Researcher: How does a small helical protein hold a surface that changes character every few ångströms? This site on the target has greasy side chains (I79, V99, L103), aromatic ones (F42, F44), a histidine (H104) and several acids (E100, D126, E130). A side chain that suits one spot may be wrong for its neighbour. The target is the transcriptional regulator MraZ from Alphaproteobacteria, and the binder is an 87-residue minibinder.

Target sequence: MALLVGRHLNKIDKKGRVSVPKPYREAVLAEGFAGVYIYPYFKFPALEGAGEAFMKRISASLEDNLELFSDAQEDLAAITLENTFQLSFDPEGRISLPVELCLHAGLDGQALFVGRGSRFQIWSPDAYEEHRSGALERAKATGATLKLSPQLSPQQSPRKDRGA
Starting binder sequence: NKKEEEEKILLKIAKEIFSIFKEIIEELKKNKDDEDKKLYLFFKFKKYRRELAEVIEELQKNGNDELARKIMREHKKLQYKFFKALN

This is the structural model for those sequences.
């Protein structure tokens, strides 16, 4: 399964169709289905999408954990699986987004595809910018810093001190 | 005439749904620590989002794309508020 990465801004046409980024199309086609599975993301005004392999892993993972889940977890699993849309590519590599999904993500003429490794997300550009700004503010508020040199691999001082 | 009358009916339904969205958002704000209530309100919001989608689809079938887009943009404002209250 190829890594889905990067950001891709595409227009939504008058018929509600949007091109799926070529690298993402190639990745999901390699899994056998010429299309994507799209569901609303519960936590944010965004959609998640994936190929068949990722969806099978979600289904298996949820089934394996059902005994440990509260009623809320079972309801979330039902929301995800029950509301997944299987959207085939047209000959131009586009999908037709149902109005319900466009409403959930607030899509208005543009869709920003964001790679997340084994899946991707679809955002409106302004909602994504708000999301990124909030994440940055939380990182600053918690004092999170980049570990720009998480360590020199050799704890560098030790390599010279080996003369002992 | 008939299309104008149908358009007025669809717009009235959309306005009622928006009122329900606003009530849900206020109820979320009052119940920030109740995860079961928040999940219930999420399902309720989703139910009316589906009904709003049906209104929008009917407007599009009738060729009233401008009104459909206007309703979608108004919903986007409430969707943003909904997720802020949910989180």
């Amino acid at each position: 399964m190829a890594l889905l990465v990067g950001r891709h801004l595409n227009k939504i046409d008058k018929k509600g169709r949007v091109s799926v980024p070529k690298p993402y199309r190639e990745a999901v086609l390699a899994e056998g289905f010429a299309g994507v599975y799209i569901y609303p993301y519960f936590k944010f005004p965004a959609l998640e999408g994936a190929g068949e392999a990722f969806m099978k892993r979600i289904s298996a993972s949820l089934e394996d954990n059902l005994e440990l889940f509260s009623d809320a977890q079972e309801d979330l699993a039902a929301i995800t699986l029950e509301n997944t849309f299987q959207l085939s590519f047209d000959p131009e590599g586009r999908i037709s987004l149902p109005v319900e999904l466009c409403l959930h993500a607030g899509l208005d003429g543009q869709a920003l595809f964001v790679g997340r490794g084994s899946r991707f997300q679809i955002w409106s550009p302004d909602a994504y910018e708000e999301h990124r700004s909030g994440a940055l503010e939380r990182a600053k508020a918690t004092g999170a810093t980049l570990k720009l040199s998480p360590q020199l691999s050799p704890q560098q001082s030790p390599r010279k001190d080996r003369g002992a | 005439n008939k299309k104008e009358e149908e358009e007025k009916i669809l717009l009235k339904i959309a306005k009622e749904i928006f009122s329900i969205f606003k009530e849900i958002i206020e109820e979320l704000k009052k119940n920030k620590d109740d995860e079961d209530k928040k999940l219930y309100l999420f399902f309720k919001f989703k139910k009316y989002r589906r009904e709003l989608a049906e209104v929008i689809e009917e407007l599009q079938k009738n060729g009233n794309d401008e009104l459909a887009r206007k309703i979608m943009r108004e919903h986007k404002k409430l969707q943003y508020k909904f997720f802020k209250a949910l989180n």

Modeller: Every structure and every binding effect discussed here is a computer prediction; none has been measured in a laboratory. In the starting model, the binder's helices 2 and 3 make nearly all the contacts.

Researcher: Start with a charge on helix 3. What does the edit K76E do?

Modeller: The binder's K76 forms a salt bridge with the target's D126, packs against G106 and hydrogen-bonds to the backbone of G106. With E76, predicted binding is far weaker, so the starting design remains the best so far. E76 only grazes G106, and the salt bridge is gone. The likely reason is charge: an acid now faces the target's D126.

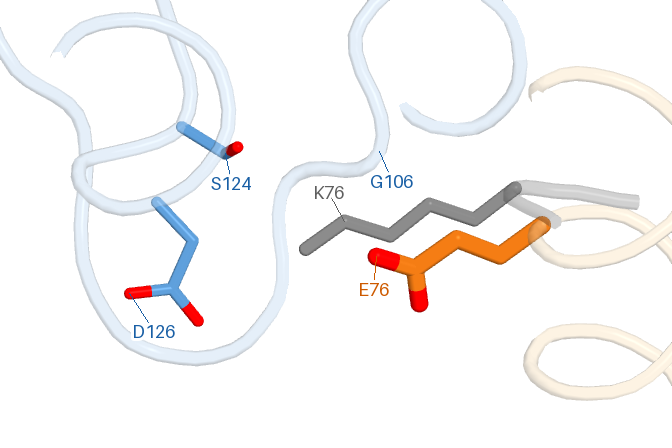
K76E on the binder, with the old side chain in gray, the new one in orange and the target's G106, S124 and D126 in blue. The close-ups each come from a single predicted structure, whose polar contacts are dashed; only those that persist from model to model count as bonds in the text.

Researcher: Now four edits on helix 2 together: D36E+F42L+F43H+A53V. What do the old residues touch?

Modeller: The binder's F42 packs on the target's own F42 and on I79. F43 packs on D75 and I79, A53 lies against V99 and E100, and D36 has no steady contact. The variant underperforms the start in silico, so nothing is carried forward. L42 keeps the target's F42 but loses I79, H43 touches nothing steadily, and V53 holds the same two residues as A53. Losing greasy contact around I79 may contribute, but the four edits can't be separated.

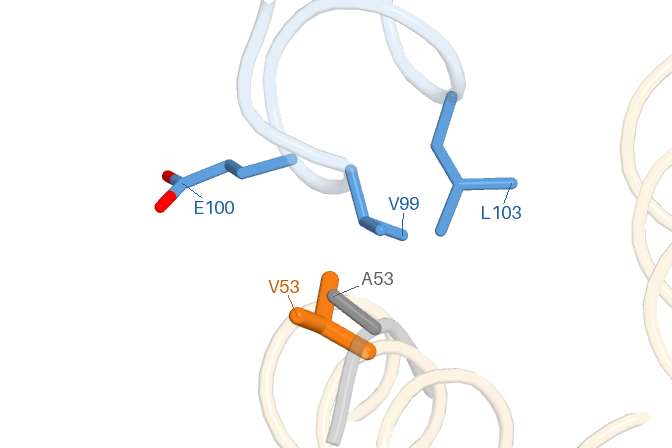
A53V on the binder, beside the target's V99, E100 and L103.

Researcher: Take the middle of helix 2 next: I56R, alone.

Modeller: The binder's I56 packs on the target's V99 and L103, both greasy. The edit to arginine makes predicted binding far weaker, and the start still stands. The model can't place the variant's interface with confidence, so there are no new contacts to read. The plausible cause is a long, charged side chain put where a greasy one was packed.

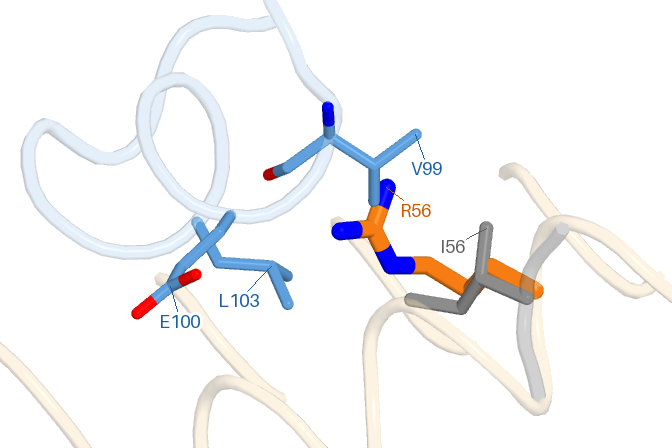
I56R laid onto the earlier design's pose, near the target's V99, E100 and L103.

Researcher: Back to position 76, with the shorter acid: K76D, also made on the starting design.

Modeller: The lysine there has its salt bridge to the target's D126 and its hold on G106. With D76 the modelled interface deteriorates badly, and the best design so far is unchanged. D76 brushes L103 and G106 without settling on either. The binder's R69 picks up a salt bridge with the target's D108, but that doesn't rescue the variant. As with glutamate, the negative charge near D126 is the probable fault.

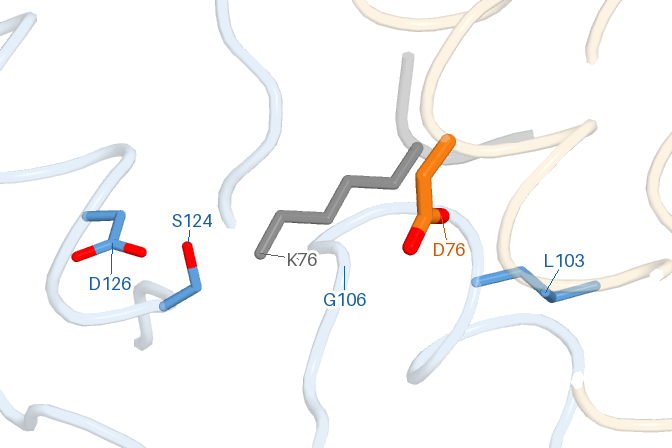
K76D on the binder, with the target's L103, G106, S124 and D126.

Researcher: Next, L39S+L52T on helix 2 with Q79V+F83E on helix 3.

Modeller: In the start, the binder's L39 packs on the target's F42 and D75, and L52 on L103. Q79 hydrogen-bonds to H104, both side chain and backbone, while F83 spreads over K43, F44, P45 and H104. The combined variant is far weaker by prediction, and the start is kept. S39 has no steady contact, T52 still reaches L103, V79 makes only glancing contacts, and E83 keeps P45 alone. The lost aromatic surface at 83 is one likely contributor, though the set doesn't show how much each edit costs.

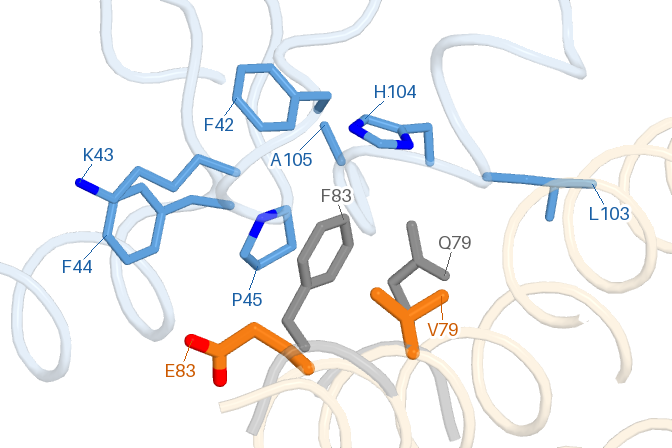
F83E and Q79V on the binder, around the target's F42, K43, F44, P45, L103, H104 and A105.

Researcher: R49I, then. That removes a charge from helix 2.

Modeller: It also removes a hydrogen bond, since the binder's R49 bonds to the target's H104 while packing on H104 and L103. Even so, predicted binding is stronger, and the R49I variant becomes the best design so far. I49 packs on L103 and E100. A greasy side chain probably suits L103 better than a charged one, enough to outweigh the lost bond.

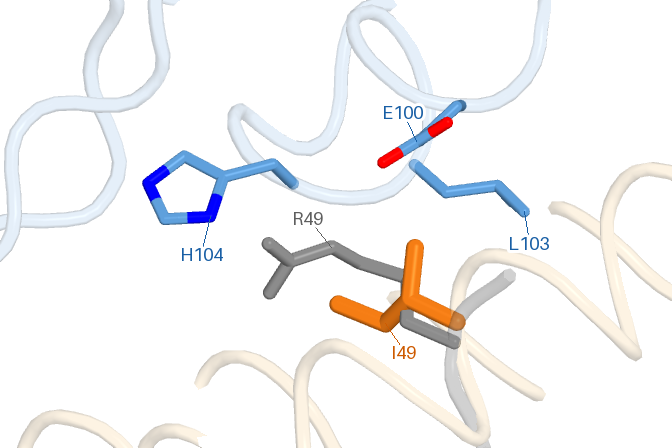
R49I on the binder, with the target's E100, L103 and H104.

Researcher: With I49 in place, what about I56E?

Modeller: I56 still packs on the target's V99 and L103. Glutamate there makes predicted binding far weaker, and the R49I design stays in front. E56 barely meets V99 or L103, and the binder's K76 also loses its salt bridge to D126. New contacts appear elsewhere, including a salt bridge from the binder's D65 to the target's K14, without making up for it. Arginine fails at 56 too, so the trouble is probably charge of either sign in a greasy spot.

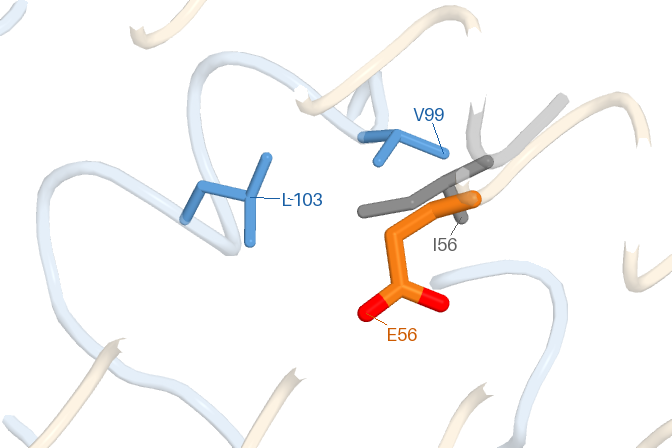
I56E on the binder, against the target's V99 and L103.

Researcher: And F43L, which trades an aromatic ring for a smaller greasy side chain?

Modeller: The binder's F43 packs on the target's I79. The edit leaves predicted binding about level, so the best design so far keeps its phenylalanine. L43 has no steady contact with the target at all. The contacts alone don't explain why that loss costs nothing; perhaps the touch on I79 is worth little by itself.

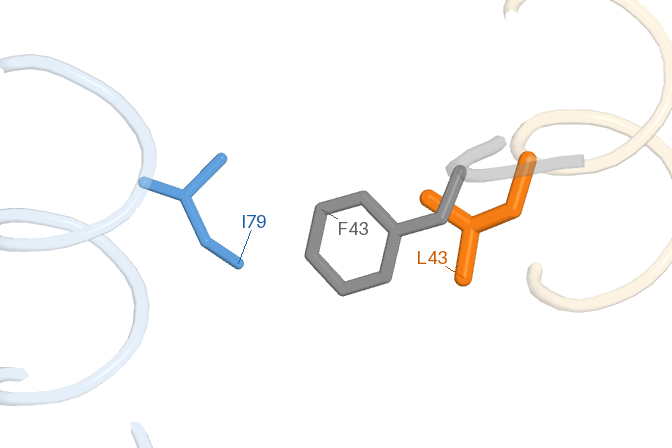
F43L on the binder, with the target's I79.

Researcher: K46V on helix 2?

Modeller: The binder's K46 has a salt bridge with the target's E100. Swapping it for valine changes next to nothing in the prediction, and the best design so far still carries K46. V46 just reaches N83 and E100, while the binder's I49 adds packing on H104. The salt bridge seems to contribute little overall, or else that extra packing offsets it.

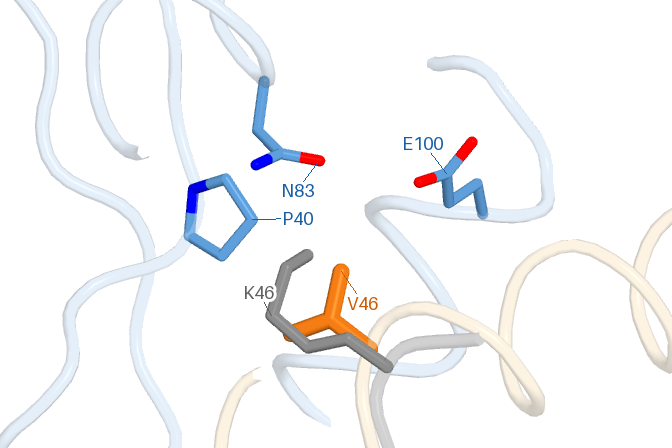
K46V on the binder, near the target's P40, N83 and E100.

Researcher: Now F42K+K46A+Q79I+F83Y, covering both helices.

Modeller: The binder's F42 packs on the target's F42 and H104, and K46 pairs with E100. Q79 hydrogen-bonds to the backbone of H104, and F83 covers K43, F44, P45 and H104. Taken together, the edits perform on a par with the best design so far, which isn't replaced. K42 still packs on the target's F42, A46 touches nothing steadily, and I79 makes only light contacts. Y83 covers the same four residues as F83, presumably because it keeps an aromatic ring. Gains and losses may cancel within the set.

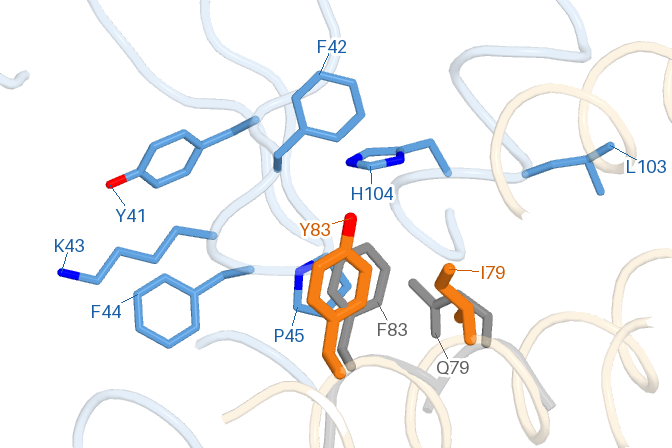
F83Y and Q79I on the binder, around the target's Y41, F42, K43, F44, P45, L103 and H104.

Researcher: R50M: does the charge matter there?

Modeller: The binder's R50, on helix 2, packs on the target's E100. With methionine the prediction barely moves, and R50 stays in the best design so far. M50 also packs on E100, and the binder's K84 gains a salt bridge with E130. Methionine is long enough to keep the packing, which may be why losing the charge goes unpunished.

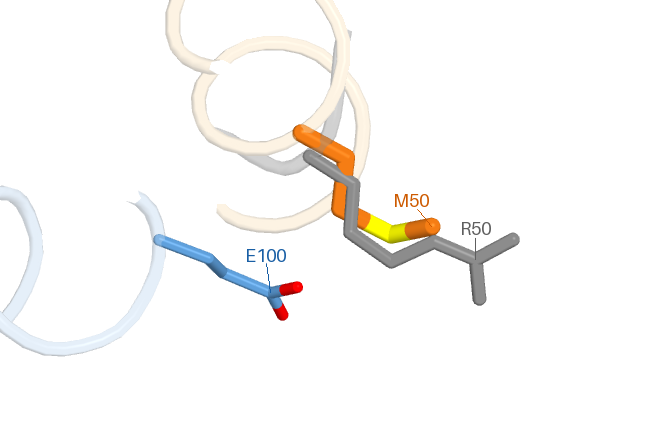
R50M on the binder, with the target's E100.

Researcher: Next come F42L+K46M+R50K on helix 2 and K84R on helix 3.

Modeller: Beforehand, the binder's F42 packs on the target's F42 and H104, K46 pairs with E100, R50 packs on E100, and K84 has no steady contact. The variant outperforms its parent in silico, so all four edits join R49I in the new best design so far. L42 and M46 both pack on the target's F42. K50 keeps E100 and adds a hydrogen bond to N83, while R84 still touches nothing steadily. More greasy contact with the target's F42 is a reasonable guess at the cause, but no single edit can claim the gain.

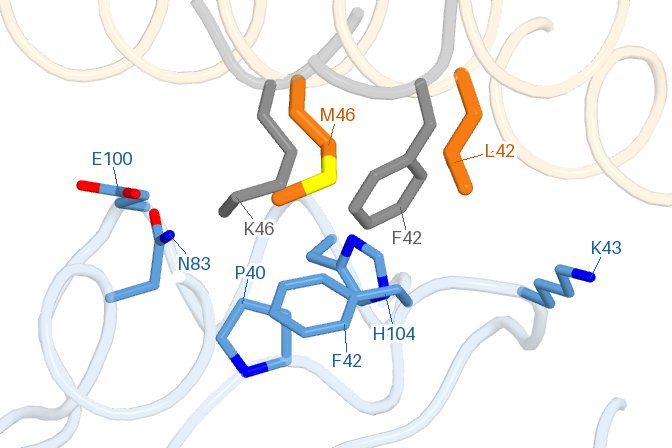
K46M and F42L on the binder, beside the target's P40, F42, K43, N83, E100 and H104.

Researcher: On that design, L39M+I49M+E66D+Q79N.

Modeller: The binder's I49 packs on the target's E100, L103 and H104, and Q79 hydrogen-bonds to the backbone of H104. L39 and E66 have no steady contact. The edits bring no real change in predicted binding, and none is adopted. M49 keeps L103 and H104, N79 hydrogen-bonds to the backbone of L103 and H104, and positions 39 and 66 remain idle. The replacements are close in character, which probably explains the even result.

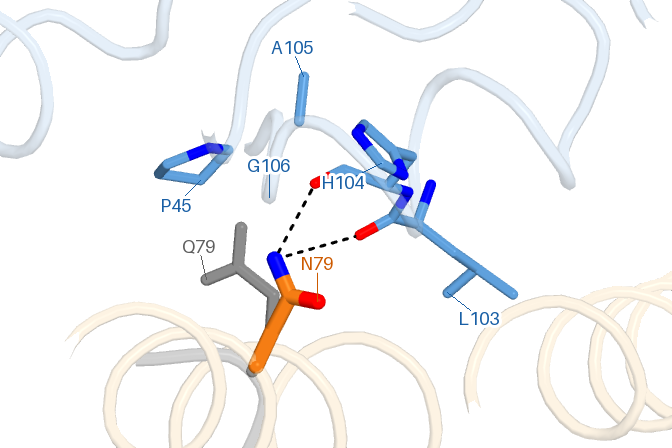
Q79N on the binder, with the target's P45, L103, H104, A105 and G106.

Researcher: F83D tests the helix 3 aromatic by itself.

Modeller: The binder's F83 packs on the target's K43, F44, P45 and H104. Aspartate there gives weaker predicted binding, and F83 is retained. D83 holds only P45, and the binder's L86 loses its packing on K43. A small acid can't cover what the ring covers, which is the likely reason.

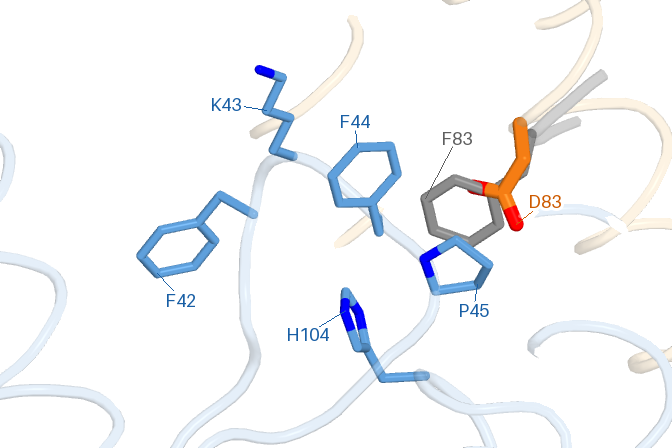
F83D on the binder, around the target's F42, K43, F44, P45 and H104.

Researcher: Then K50N+L52K+E57I on helix 2 with R73H on helix 3.

Modeller: The binder's K50 hydrogen-bonds to the target's N83 and packs on E100. L52 packs on L103, E57 on V99, and R73 only skims D108. The modelled interface deteriorates, so the best design so far holds. N50 loses the bond to N83 and most of its touch on E100. K52 and I57 keep their old partners, and H73 gains a hydrogen bond to D108. The shorter, uncharged side chain at 50 may be part of the cost, but the edits aren't tested apart.

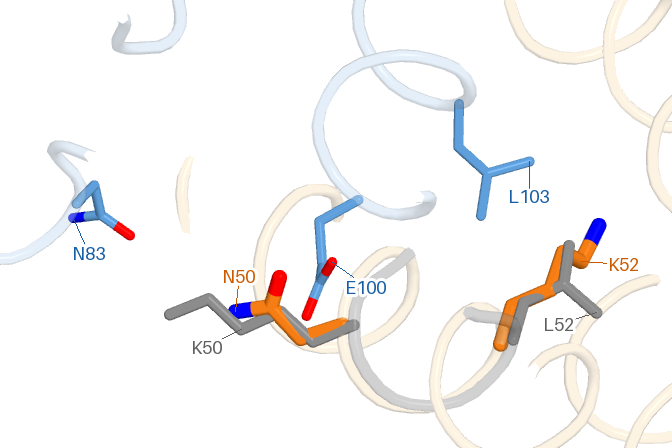
K50N and L52K on the binder, with the target's N83, E100 and L103.

Researcher: M72L, one greasy side chain for another?

Modeller: The binder's M72, on helix 3, packs on the target's L103. Leucine leaves predicted binding essentially where it was, and M72 stays. L72 packs on L103 too, so the greasy contact is kept, which fits the flat result.

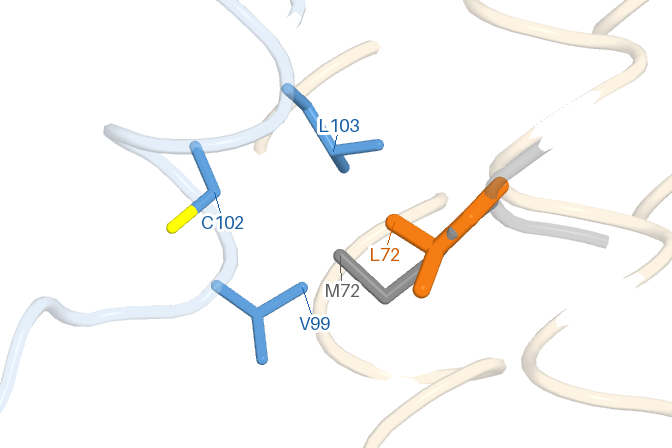
M72L on the binder, near the target's V99, C102 and L103.

Researcher: And I49R, which puts arginine back at 49?

Modeller: The binder's I49 packs on the target's E100, L103 and H104. With R49, predicted binding is weaker, and I49 stays. The arginine recovers its hydrogen bond to H104 and still packs on L103 and H104, but no longer on E100. This agrees with the earlier R49I result: the greasy side chain seems worth more here than the polar bond.

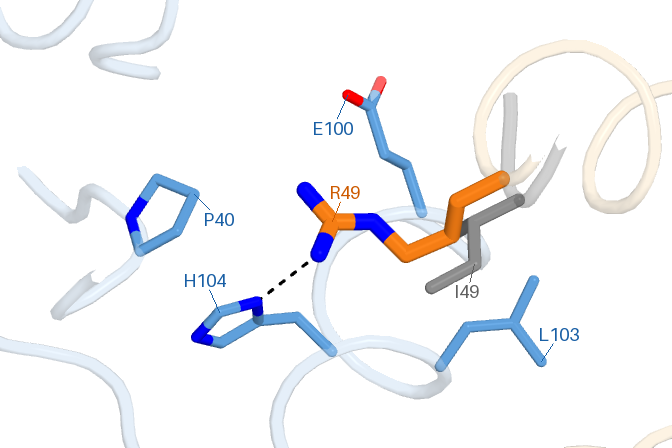
I49R on the binder, with the target's P40, E100, L103 and H104.

Researcher: Which design finishes as the overall best?

Modeller: The one carrying F42L+K46M+R49I+R50K+K84R. Its predicted binding is far stronger than the start's, and its interface is modelled with confidence.

Final binder sequence: NKKEEEEKILLKIAKEIFSIFKEIIEELKKNKDDEDKKLYLLFKFMKYIKELAEVIEELQKNGNDELARKIMREHKKLQYKFFRALN

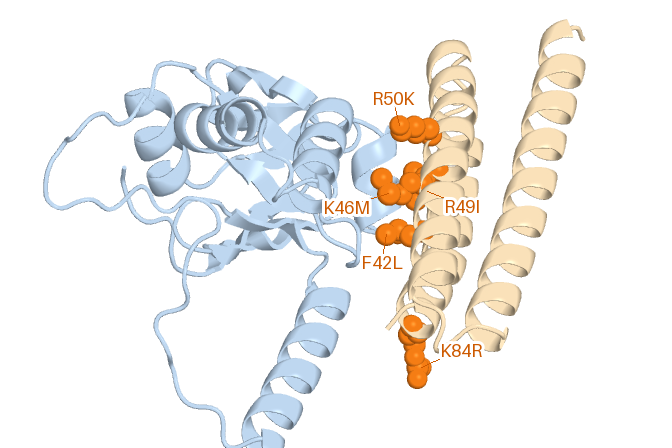
The whole final complex, target in pale blue and binder in pale orange, with the side chains that differ from the start as orange spheres.

Researcher: So what does this target want from a binder?

Modeller: The predictions favor a greasy core on helix 2, facing the target's V99 and L103. Position 56 should stay greasy, since either charge there is very costly. Position 49 favors isoleucine over arginine, and methionine looks tolerable, though it is tried only in a set. Position 72 accepts methionine or leucine.

On helix 3, position 76 needs a positive charge near the target's D126, and acids should be kept away. Position 83 favors a broad aromatic: aspartate alone weakens the prediction, while tyrosine holds level within a set. Position 79 is less clear, because its edits always come with others.

Around the edge, 43 and 46 are forgiving when changed singly. Leucine at 42, methionine at 46 and lysine at 50 belong to a set that improves the prediction, so their separate shares are unknown. The broad advice is to match greasy with greasy, set lysine against acid, and not to trade good packing for one extra hydrogen bond.